# Tuning a nanobody against replication factor A protein 3

The target is replication factor A protein 3 from Chlorellaceae.

Target sequence: MQGINISAPAPRVNFELLGQHIGKRVRLVGKVEGVQGNSLQLRAADDGIVTVALRGAAPSDLFIEVEGTVDSPTALREESSTGFGSNFDMANYNELCKLSHGEFRPLFV

Starting nanobody, numbered sequentially along the chain: QVQLQESGGGLVQAGGSLRLSCAASGSIYGKYYMTWYRQAPGKQREWVATMKDANTKWYASSVEGRFTLSRDNAKNTVYLQMNSLKPEDTAVYYCNLKTRRGIYWGQGTQVTVSS

Here is the predicted structure of the unmutated complex.
């Protein structure tokens, strides 16, 4: 059945899913592990290191969500970000990412 | 501590082939992602190809069908076979290794494709 073509919000992903979204906008939560110049190293919920090309200033929060375009299977270009402070349930987030990209994907997009 | 060394670059005529190598020295534990980037003078660094394992590889659209990744786990080396080379493939090619413990870069190897 062909449905109405409506733009969906950017899907939430973890590190292992970036390769399926090259060139597309995604949302990814991670722990800040370093900043070098305009490059942020963000530890995703499934423990991969994502290189984030920062749009502007480095983040001040330990946990952030980055929304941006996937440049490669391991790299993301920031378009916006939201801080979550110093406490965030990464294990629960990882399980949500797995569910949203399995049989329950239509419920999470 | 991991060090990366690219090799196999050089001058080649358009339509020719080259094989680049990225050899890792030091201890690498667990899964890793090996990525090739390239940078032409005055241009931004461009993603070329990424390998997670023998069955999981990604290529930029500009090189898909022409470039092929492979690896030799005993030598901790990833290869980029570049066929049907074009002048626009001229660049310094860099390898990048991402592991759970860190991110490592090589120093680059020049590839020059003449018309």
């Amino acid at each position: 059945m062909q449905g109405i073509n409506i733009s969906a919000p950017a899907p939430r992903v973890n590190f292992e899913l970036l390769g399926q979204h090259i060139g597309k906008r995604v949302r990814l939560v991670g722990k800040v592990e370093g900043v070098q110049g305009n490059s942020l190293q963000l530890r995703a919920a499934d423990d991969g290191i994502v290189t984030v090309a920062l749009r502007g200033a480095a983040p001040s929060d330990l946990f952030i969500e980055v929304e941006g375009t996937v440049d490669s299977p391991t790299a993301l270009r920031e378009e916006s970000s939201t801080g979550f402070g110093s406490n965030f349930d990464m294990a629960n987030y990882n399980e949500l990412c797995k569910l949203s990209h399995g049989e329950f994907r239509p419920l999470f997009v | 501590q991991v060090q990366l060394q690219e090799s196999g670059g050089g001058l080649v005529q358009a339509g020719g082939s080259l094989r680049l190598s990225c050899a890792a020295s030091g201890s690498i534990y667990g899964k890793y992602y090996m990525t090739w980037y390239r940078q032409a003078p005055g241009k931004q660094r461009e993603w070329v190809a990424t390998m997670k394992d023998a069955n999981t590889k990604w290529y930029a659209s500009s090189v898909e069908g022409r470039f092929t990744l492979s690896r030799d786990n005993a030598k901790n080396t990833v290869y980029l076979q570049m066929n049907s080379l074009k002048p626009e493939d001229t660049a310094v090619y860099y390898c990048n290794l991402k592991t759970r413990r860190g991110i490592y870069w090589g120093q680059g190897t020049q590839v020059t494709v003449s018309s």

Every structure and binding outcome described here is a computational prediction, not a measurement.

## Candidate 1

Three mutations alter the nanobody's CDR3 loop: Lys98 to Tyr, Arg100 to Gly and Ile103 to Val. Lys98 hydrogen-bonds to target Thr51 and Thr74, Arg100 forms a salt bridge with target Asp47, and Ile103 rests against target Gln41 and Ile49.

Predicted affinity is lower, so the starting nanobody remains the working design. Tyr98 reaches target Phe15, Ile49 and Thr74, but Gly100 and Val103 only graze the surface. Their losses probably outweigh the ring's new contacts.

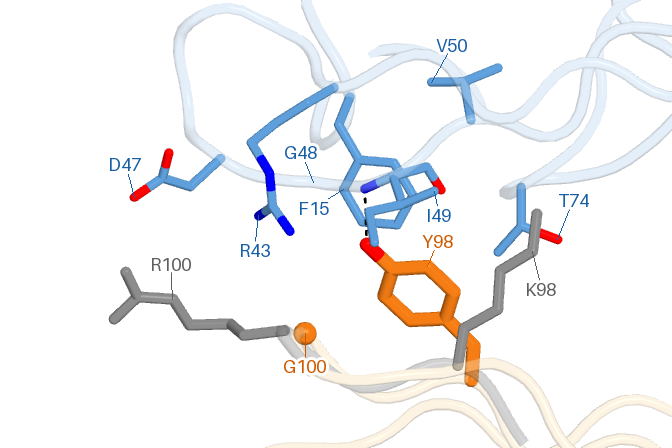
Lys98 to Tyr and Arg100 to Gly, with old side chains gray, new ones orange, and target residues including Phe15, Asp47 and Thr74 blue. Throughout, dashed lines are the polar contacts of just the one model drawn; only those that persist from model to model count as bonds in the text.

## Candidate 2

This candidate pairs Lys31 to Arg, at a CDR1 position without steady target contact, with Arg100 to Asn, replacing the partner of target Asp47.

Predicted affinity is essentially unchanged, and neither mutation is kept. Arg31 touches target Phe15, forms a salt bridge with Glu16 and hydrogen-bonds to the Asp46 backbone. Asn100 retains a backbone hydrogen bond to target Arg43 but loses Asp47, so gain and loss may cancel.

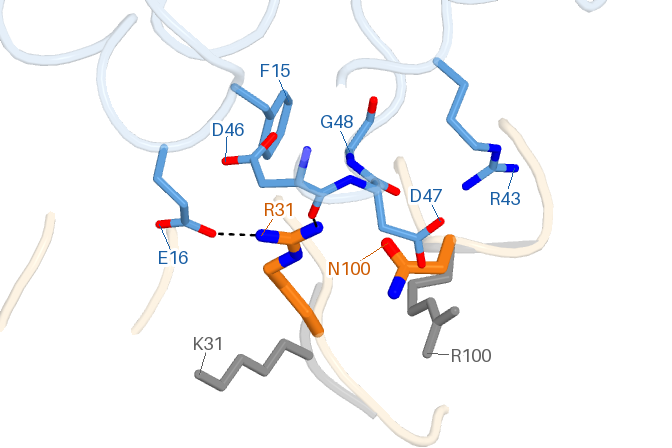
Lys31 to Arg and Arg100 to Asn near target Phe15, Glu16, Arg43 and Asp47.

## Candidate 3

Next come Thr50 to Val, Gly102 to Tyr and Ile103 to Gln. Thr50 sits against target Pro73, Gly102 skims target Ile49, and Ile103 contacts target Gln41 and Ile49.

The combination is expected to reduce affinity sharply and is dropped. No reliable binding arrangement emerges, so contacts cannot identify the cause.

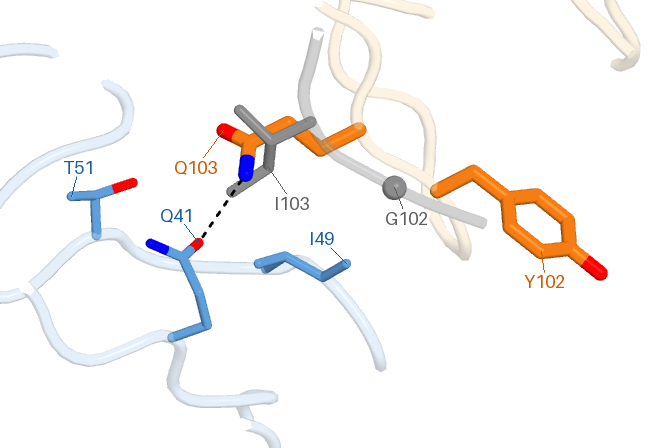
Gly102 to Tyr and Ile103 to Gln beside target Gln41, Ile49 and Thr51.

## Candidate 4

Tyr33 to Val, Thr50 to Met and Trp58 to Leu arrive together. Tyr33 lies against target Phe15 and Thr74, Thr50 meets target Pro73, and Trp58 covers target Gly19, Ile22 and Pro73.

Predicted affinity is far lower, and the working design stands. The complex is too uncertain to interpret, though smaller aliphatic side chains plausibly cannot cover the surface the aromatic rings did.

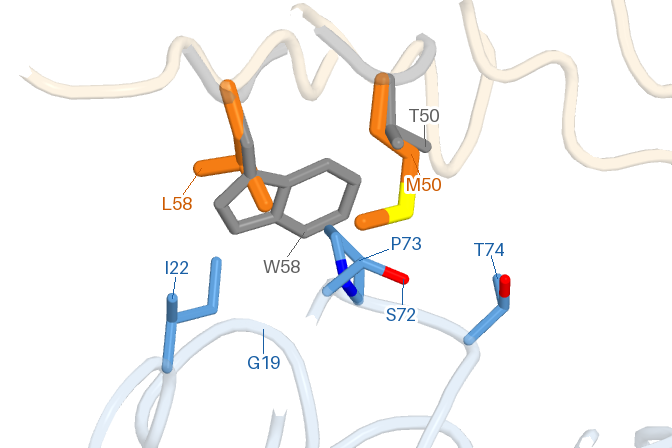
Trp58 to Leu and Thr50 to Met, overlaid on the earlier pose near target Gly19, Ile22 and Pro73.

## Candidate 5

The mutations are Arg100 to Glu, Gly102 to Ala and Ile103 to Arg, in the stretch facing target Gln41, Arg43, Asp47 and Ile49.

Predicted affinity falls steeply, and all three are discarded. There is no dependable placement to inspect, but repulsion between Glu100 and target Asp47 is one possibility.

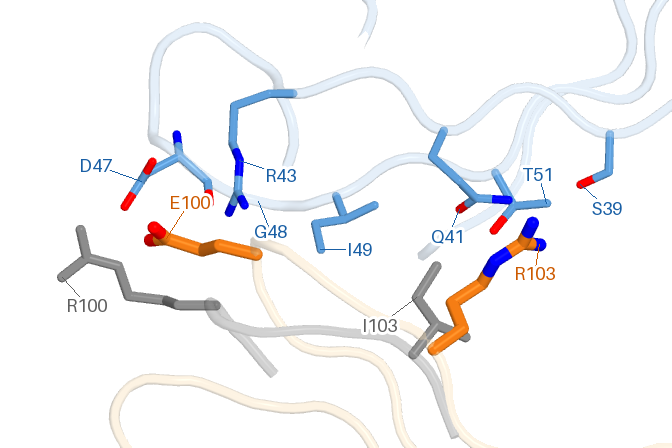
Arg100 to Glu and Ile103 to Arg, overlaid on the earlier pose near target Arg43, Asp47 and Ile49.

## Candidate 6

Thr50 to Gly removes the side chain touching target Pro73, while Ile103 to Leu reshapes the one against target Gln41 and Ile49.

The pair is expected to enhance affinity and enters the working design. The nanobody shifts: Leu103 meets target Gln41 and Thr51, and its backbone hydrogen-bonds to target Gln36. Lys31 gains a salt bridge to target Asp47. Gly50 makes no steady contact and Trp58 leaves target Gly19 and Ile22, so the benefit may lie in the overall repositioning.

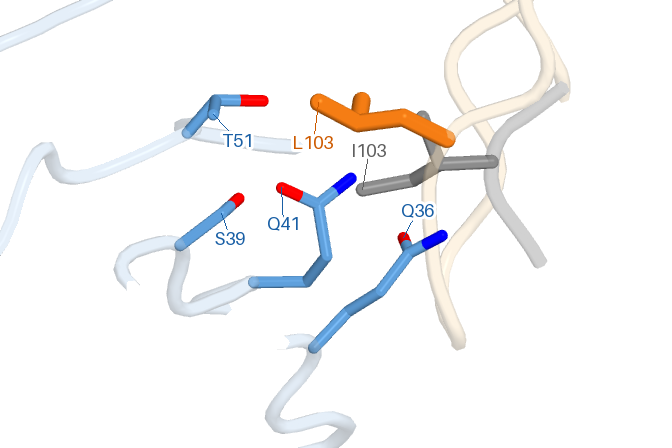
Ile103 to Leu near target Gln36, Gln41 and Thr51, with the old binder overlaid on the new pose.

## Candidate 7

This candidate combines Lys31 to Arg, Lys98 to Asn and Leu103 to Ile. Lys31 currently engages target Asp47 and Ile49, Lys98 touches target Thr74, and Leu103 contacts target Gln36, Gln41 and Thr51.

Predicted affinity is higher, and all three carry forward. After another shift, Arg31 lies against target Phe15 and forms salt bridges with Glu16 and Asp46. Asn98 hydrogen-bonds to the backbone of target Ile49, Ile103 returns to that residue, and Trp58 regains its bond to target Gly19. Arginine's broad charged group probably suits the acidic patch, though its contribution is not isolated.

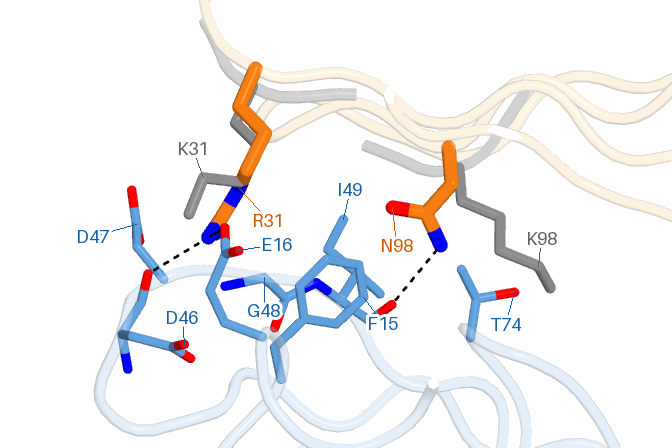
Lys31 to Arg and Lys98 to Asn near target Phe15, Glu16, Asp46 and Ile49, with the old binder overlaid on the new pose.

## Candidate 8

Here the mutations are Arg31 to Phe, Thr99 to Val and Arg100 to Gln. Arg31 pairs with target Glu16 and Asp46, Thr99 brushes target Ile49, and Arg100 engages target Arg43 and Asp47.

They are expected to reduce affinity and are left behind. Phe31 settles against target Asp47 and Gly48, Val99 stays peripheral, and Gln100 hydrogen-bonds to target Asp47. Losing positive charge opposite an acidic surface is the likely cost.

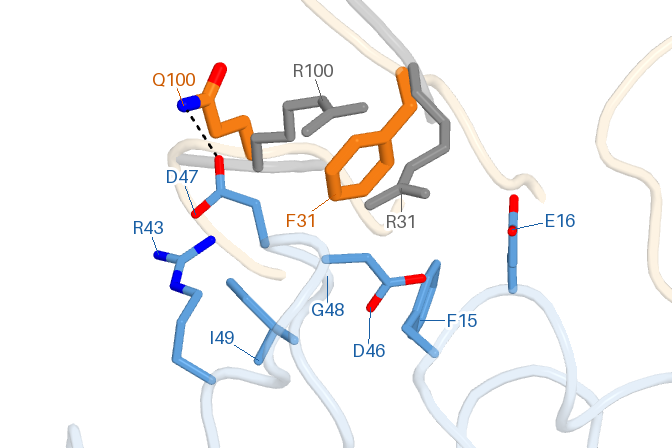
Arg31 to Phe and Arg100 to Gln among target Glu16, Asp46, Asp47 and Gly48.

## Candidate 9

Gly50 to Thr, Ala54 to Asp and Asn55 to Gly change CDR2 residues that have no steady contact with the target.

Predicted affinity rises, making this the working design. Thr50 again touches target Pro73, and Arg31 adds a hydrogen bond to the backbone of target Asp47, although Lys52 loses its salt bridge to target Glu16. The restored proline contact may help. Asp54 and Gly55 make no steady contacts that would explain a role for them.

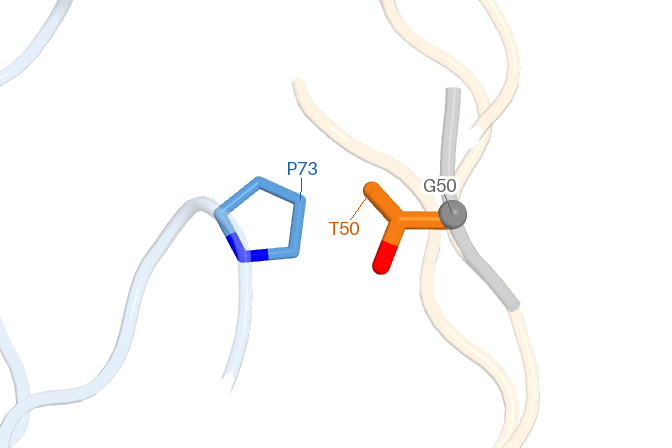
Gly50 to Thr beside target Pro73.

## Candidate 10

Arg31 to Ser replaces the residue spanning target Phe15, Glu16, Asp46 and Asp47. Alongside it, Ile103 to Met changes a contact with target Ile49.

Lower affinity is predicted, so neither is adopted. Met103 still touches target Ile49, whereas Ser31 has no lasting partner. That points to the missing arginine network as the likelier cause.

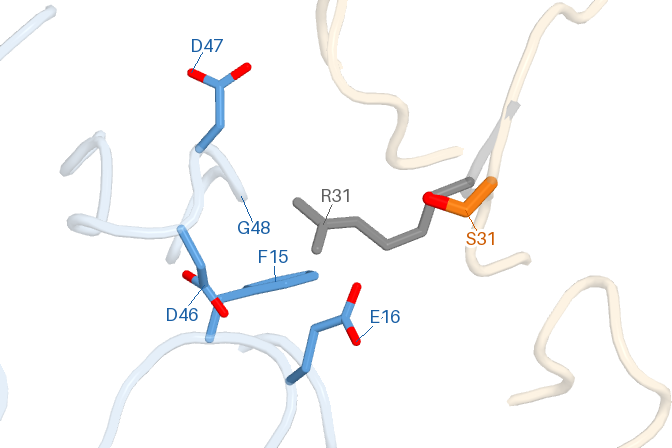
Arg31 to Ser near target Phe15, Glu16, Asp46 and Asp47.

## Candidate 11

This pair is Asn98 to Pro and Arg100 to Gly. Asn98 hydrogen-bonds to the backbone of target Ile49, while Arg100 uses its own backbone to bond to target Arg43.

Predicted affinity is much lower, and the pair is set aside. Pro98 makes only glancing contact, Gly100 bonds to target Gln41 instead, and Arg31 slips off target Phe15. Proline cannot donate a hydrogen bond, and its rigidity near a flexible glycine may reshape the loop.

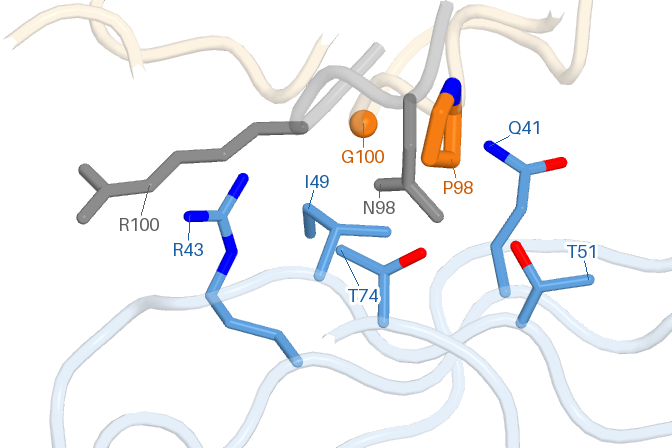
Asn98 to Pro and Arg100 to Gly near target Gln41, Arg43 and Ile49, with the old binder overlaid on the new pose.

## Candidate 12

Arg31 to Ile, Tyr33 to Ile and Asn98 to Leu introduce aliphatic side chains. Arg31 holds the target's acidic patch, Tyr33 covers target Phe15, Pro73 and Thr74, and Asn98 bonds to target Ile49.

These mutations are expected to reduce affinity greatly and are not kept. In a shifted complex, Ile31 lacks steady contact, Ile33 retains only target Thr74, and Leu98 touches target Gln41 and Ile49. Hydrophobic bulk apparently cannot replace the lost charge, ring and hydrogen bonds.

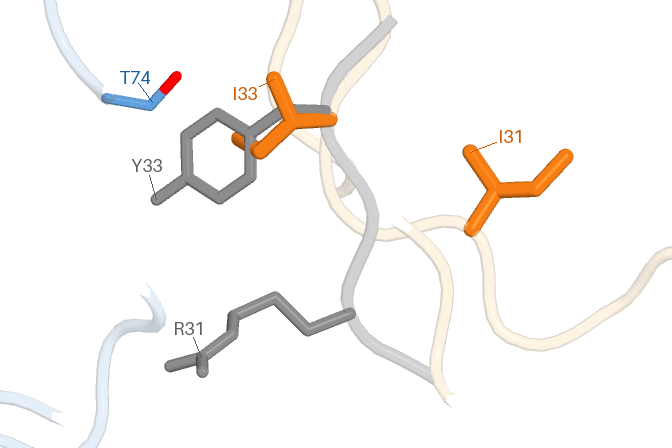
Arg31 to Ile and Tyr33 to Ile with target Thr74, the old binder overlaid on the new pose.

## Candidate 13

Arg31 to Pro, Thr50 to Asp and Asn98 to Ile replace partners of the target's acidic patch, Pro73 and Ile49, respectively.

Predicted affinity drops far below that of the working design, which stays. The nanobody lands elsewhere, with Pro31 against target Thr82 and Phe84, Asp50 paired with target Arg12 and Arg27, and Ile98 among target Phe84, Phe88 and Leu96. The move probably reflects a lost fit at the original site.

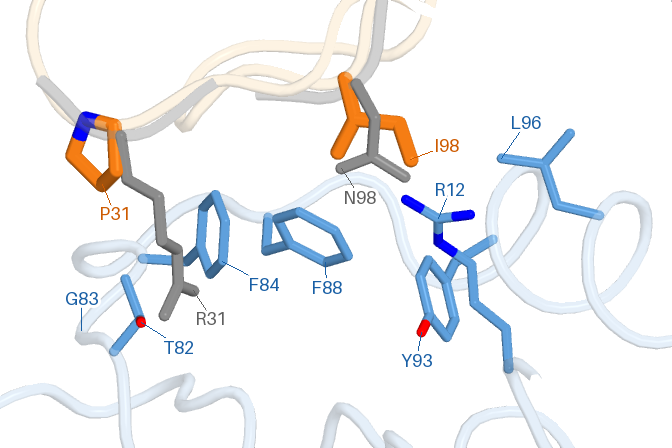
Arg31 to Pro and Asn98 to Ile near target Thr82, Phe84 and Phe88, with the old binder overlaid on the new pose.

## Candidate 14

The mutations are Thr50 to Ile, Asn98 to Phe and Gly102 to Arg. Thr50 touches target Pro73, Asn98 engages target Ile49 and Thr74, and Gly102 only brushes target Ile49.

Far lower affinity is predicted, and none carries forward. The nanobody cannot be placed with confidence, so crowding by the larger side chains remains a guess.

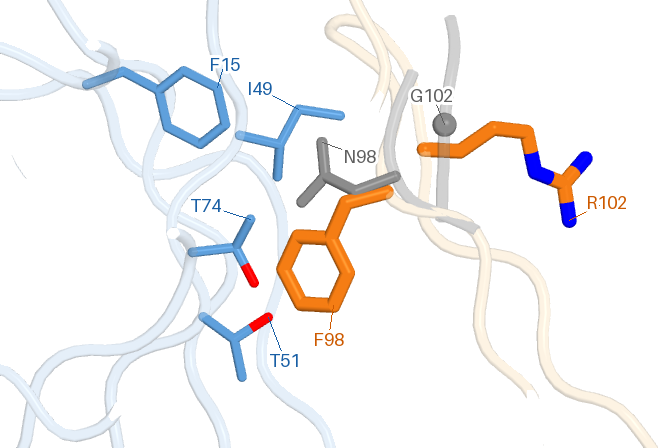
Asn98 to Phe and Gly102 to Arg, overlaid on the earlier pose near target Phe15, Ile49 and Thr74.

## Candidate 15

Tyr33 to Lys, Thr50 to Asp and Ile103 to Thr alter residues that together contact target Phe15, Ile49, Pro73 and Thr74.

This set is expected to reduce affinity severely and is dropped. No trustworthy complex results. Charged groups may be poorly accommodated against the target's nonpolar Phe15 and Pro73.

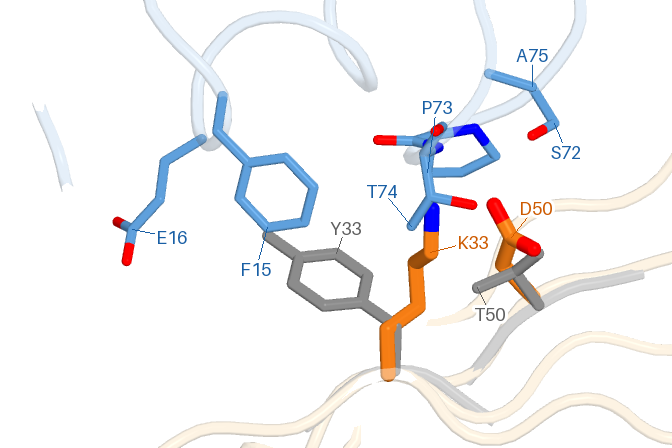
Tyr33 to Lys and Thr50 to Asp, overlaid on the earlier pose near target Phe15, Pro73 and Thr74.

## Candidate 16

Thr50 to Lys changes a neighbour of target Pro73, and Ile103 to Thr changes one of target Ile49.

Predicted affinity is again much lower, leaving the working design intact. The binding geometry is unresolved. Burying a long, charged side chain or shrinking a hydrophobic contact could each contribute.

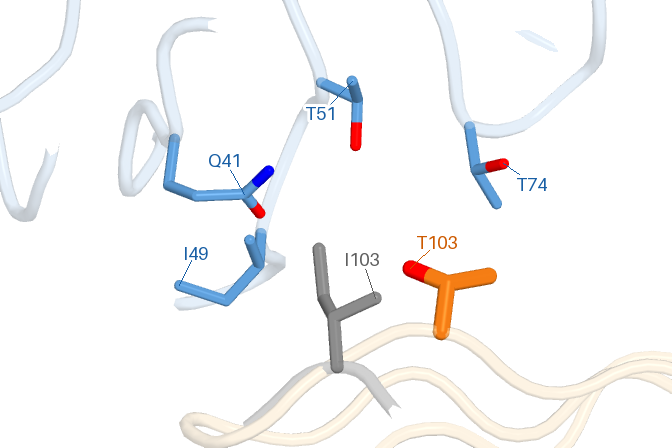
Ile103 to Thr near target Gln41, Ile49 and Thr51.

## Candidate 17

Thr50 to Ile accompanies Arg100 to Lys. Thr50 rests against target Pro73, and the Arg100 backbone bonds to target Arg43.

The pair is expected to reduce affinity sharply and is rejected. Both contacts survive, and Lys100 also touches target Asp47. However, the nanobody's Trp47 leaves target Ile22 and Pro73 and bonds to the backbone of target Asp71. Isoleucine may displace this tryptophan, though the contacts do not fully explain so large a drop.

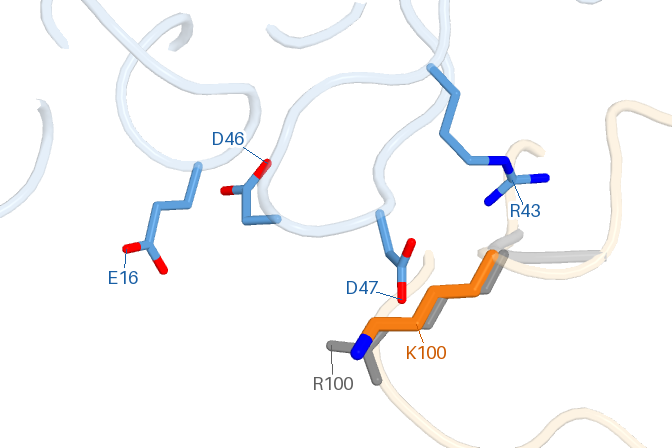
Arg100 to Lys near target Arg43, Asp46 and Asp47.

## What the predictions favor

Candidate 9 is the best design overall, with far higher predicted affinity than the starting nanobody. Its net mutations are Lys31 to Arg, Ala54 to Asp, Asn55 to Gly and Lys98 to Asn.

Final sequence: QVQLQESGGGLVQAGGSLRLSCAASGSIYGRYYMTWYRQAPGKQREWVATMKDDGTKWYASSVEGRFTLSRDNAKNTVYLQMNSLKPEDTAVYYCNLNTRRGIYWGQGTQVTVSS

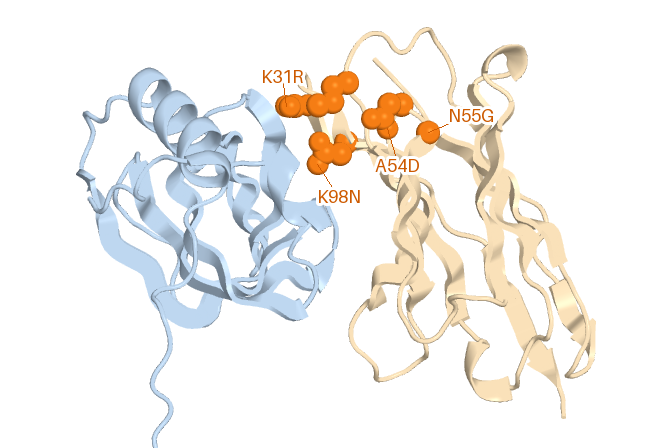
The final complex, with the target pale blue, the nanobody pale orange, and side chains that differ from the start as orange spheres.

The predictions favor a binder that combines positive charge with aromatic coverage. Arginine at position 31 spans the target's Phe15, Glu16 and Asp46. The rings of binder Tyr33, Trp47 and Trp58 surround target Pro73 and extend over its Phe15 and Ile22, with Thr50 adding a small contact to the proline.

In CDR3, the preferred combination is a compact hydrogen-bond donor, Asn98, for the backbone of target Ile49, and a hydrophobic Ile103 against the same residue. Arg100 bonds through its backbone to target Arg43, and its charge may suit nearby target Asp47.

The predictions discourage removing the charge at binder position 31, replacing the aromatic rings, or putting proline or bulky hydrophobic residues at 98. Position 50 accepts threonine or glycine, while every candidate with Val, Met, Ile, Asp or Lys there has far lower predicted affinity. Valine is about the size of threonine, so bulk alone is unlikely to explain that pattern. Because the mutations always come in groups, each of these preferences remains an inference.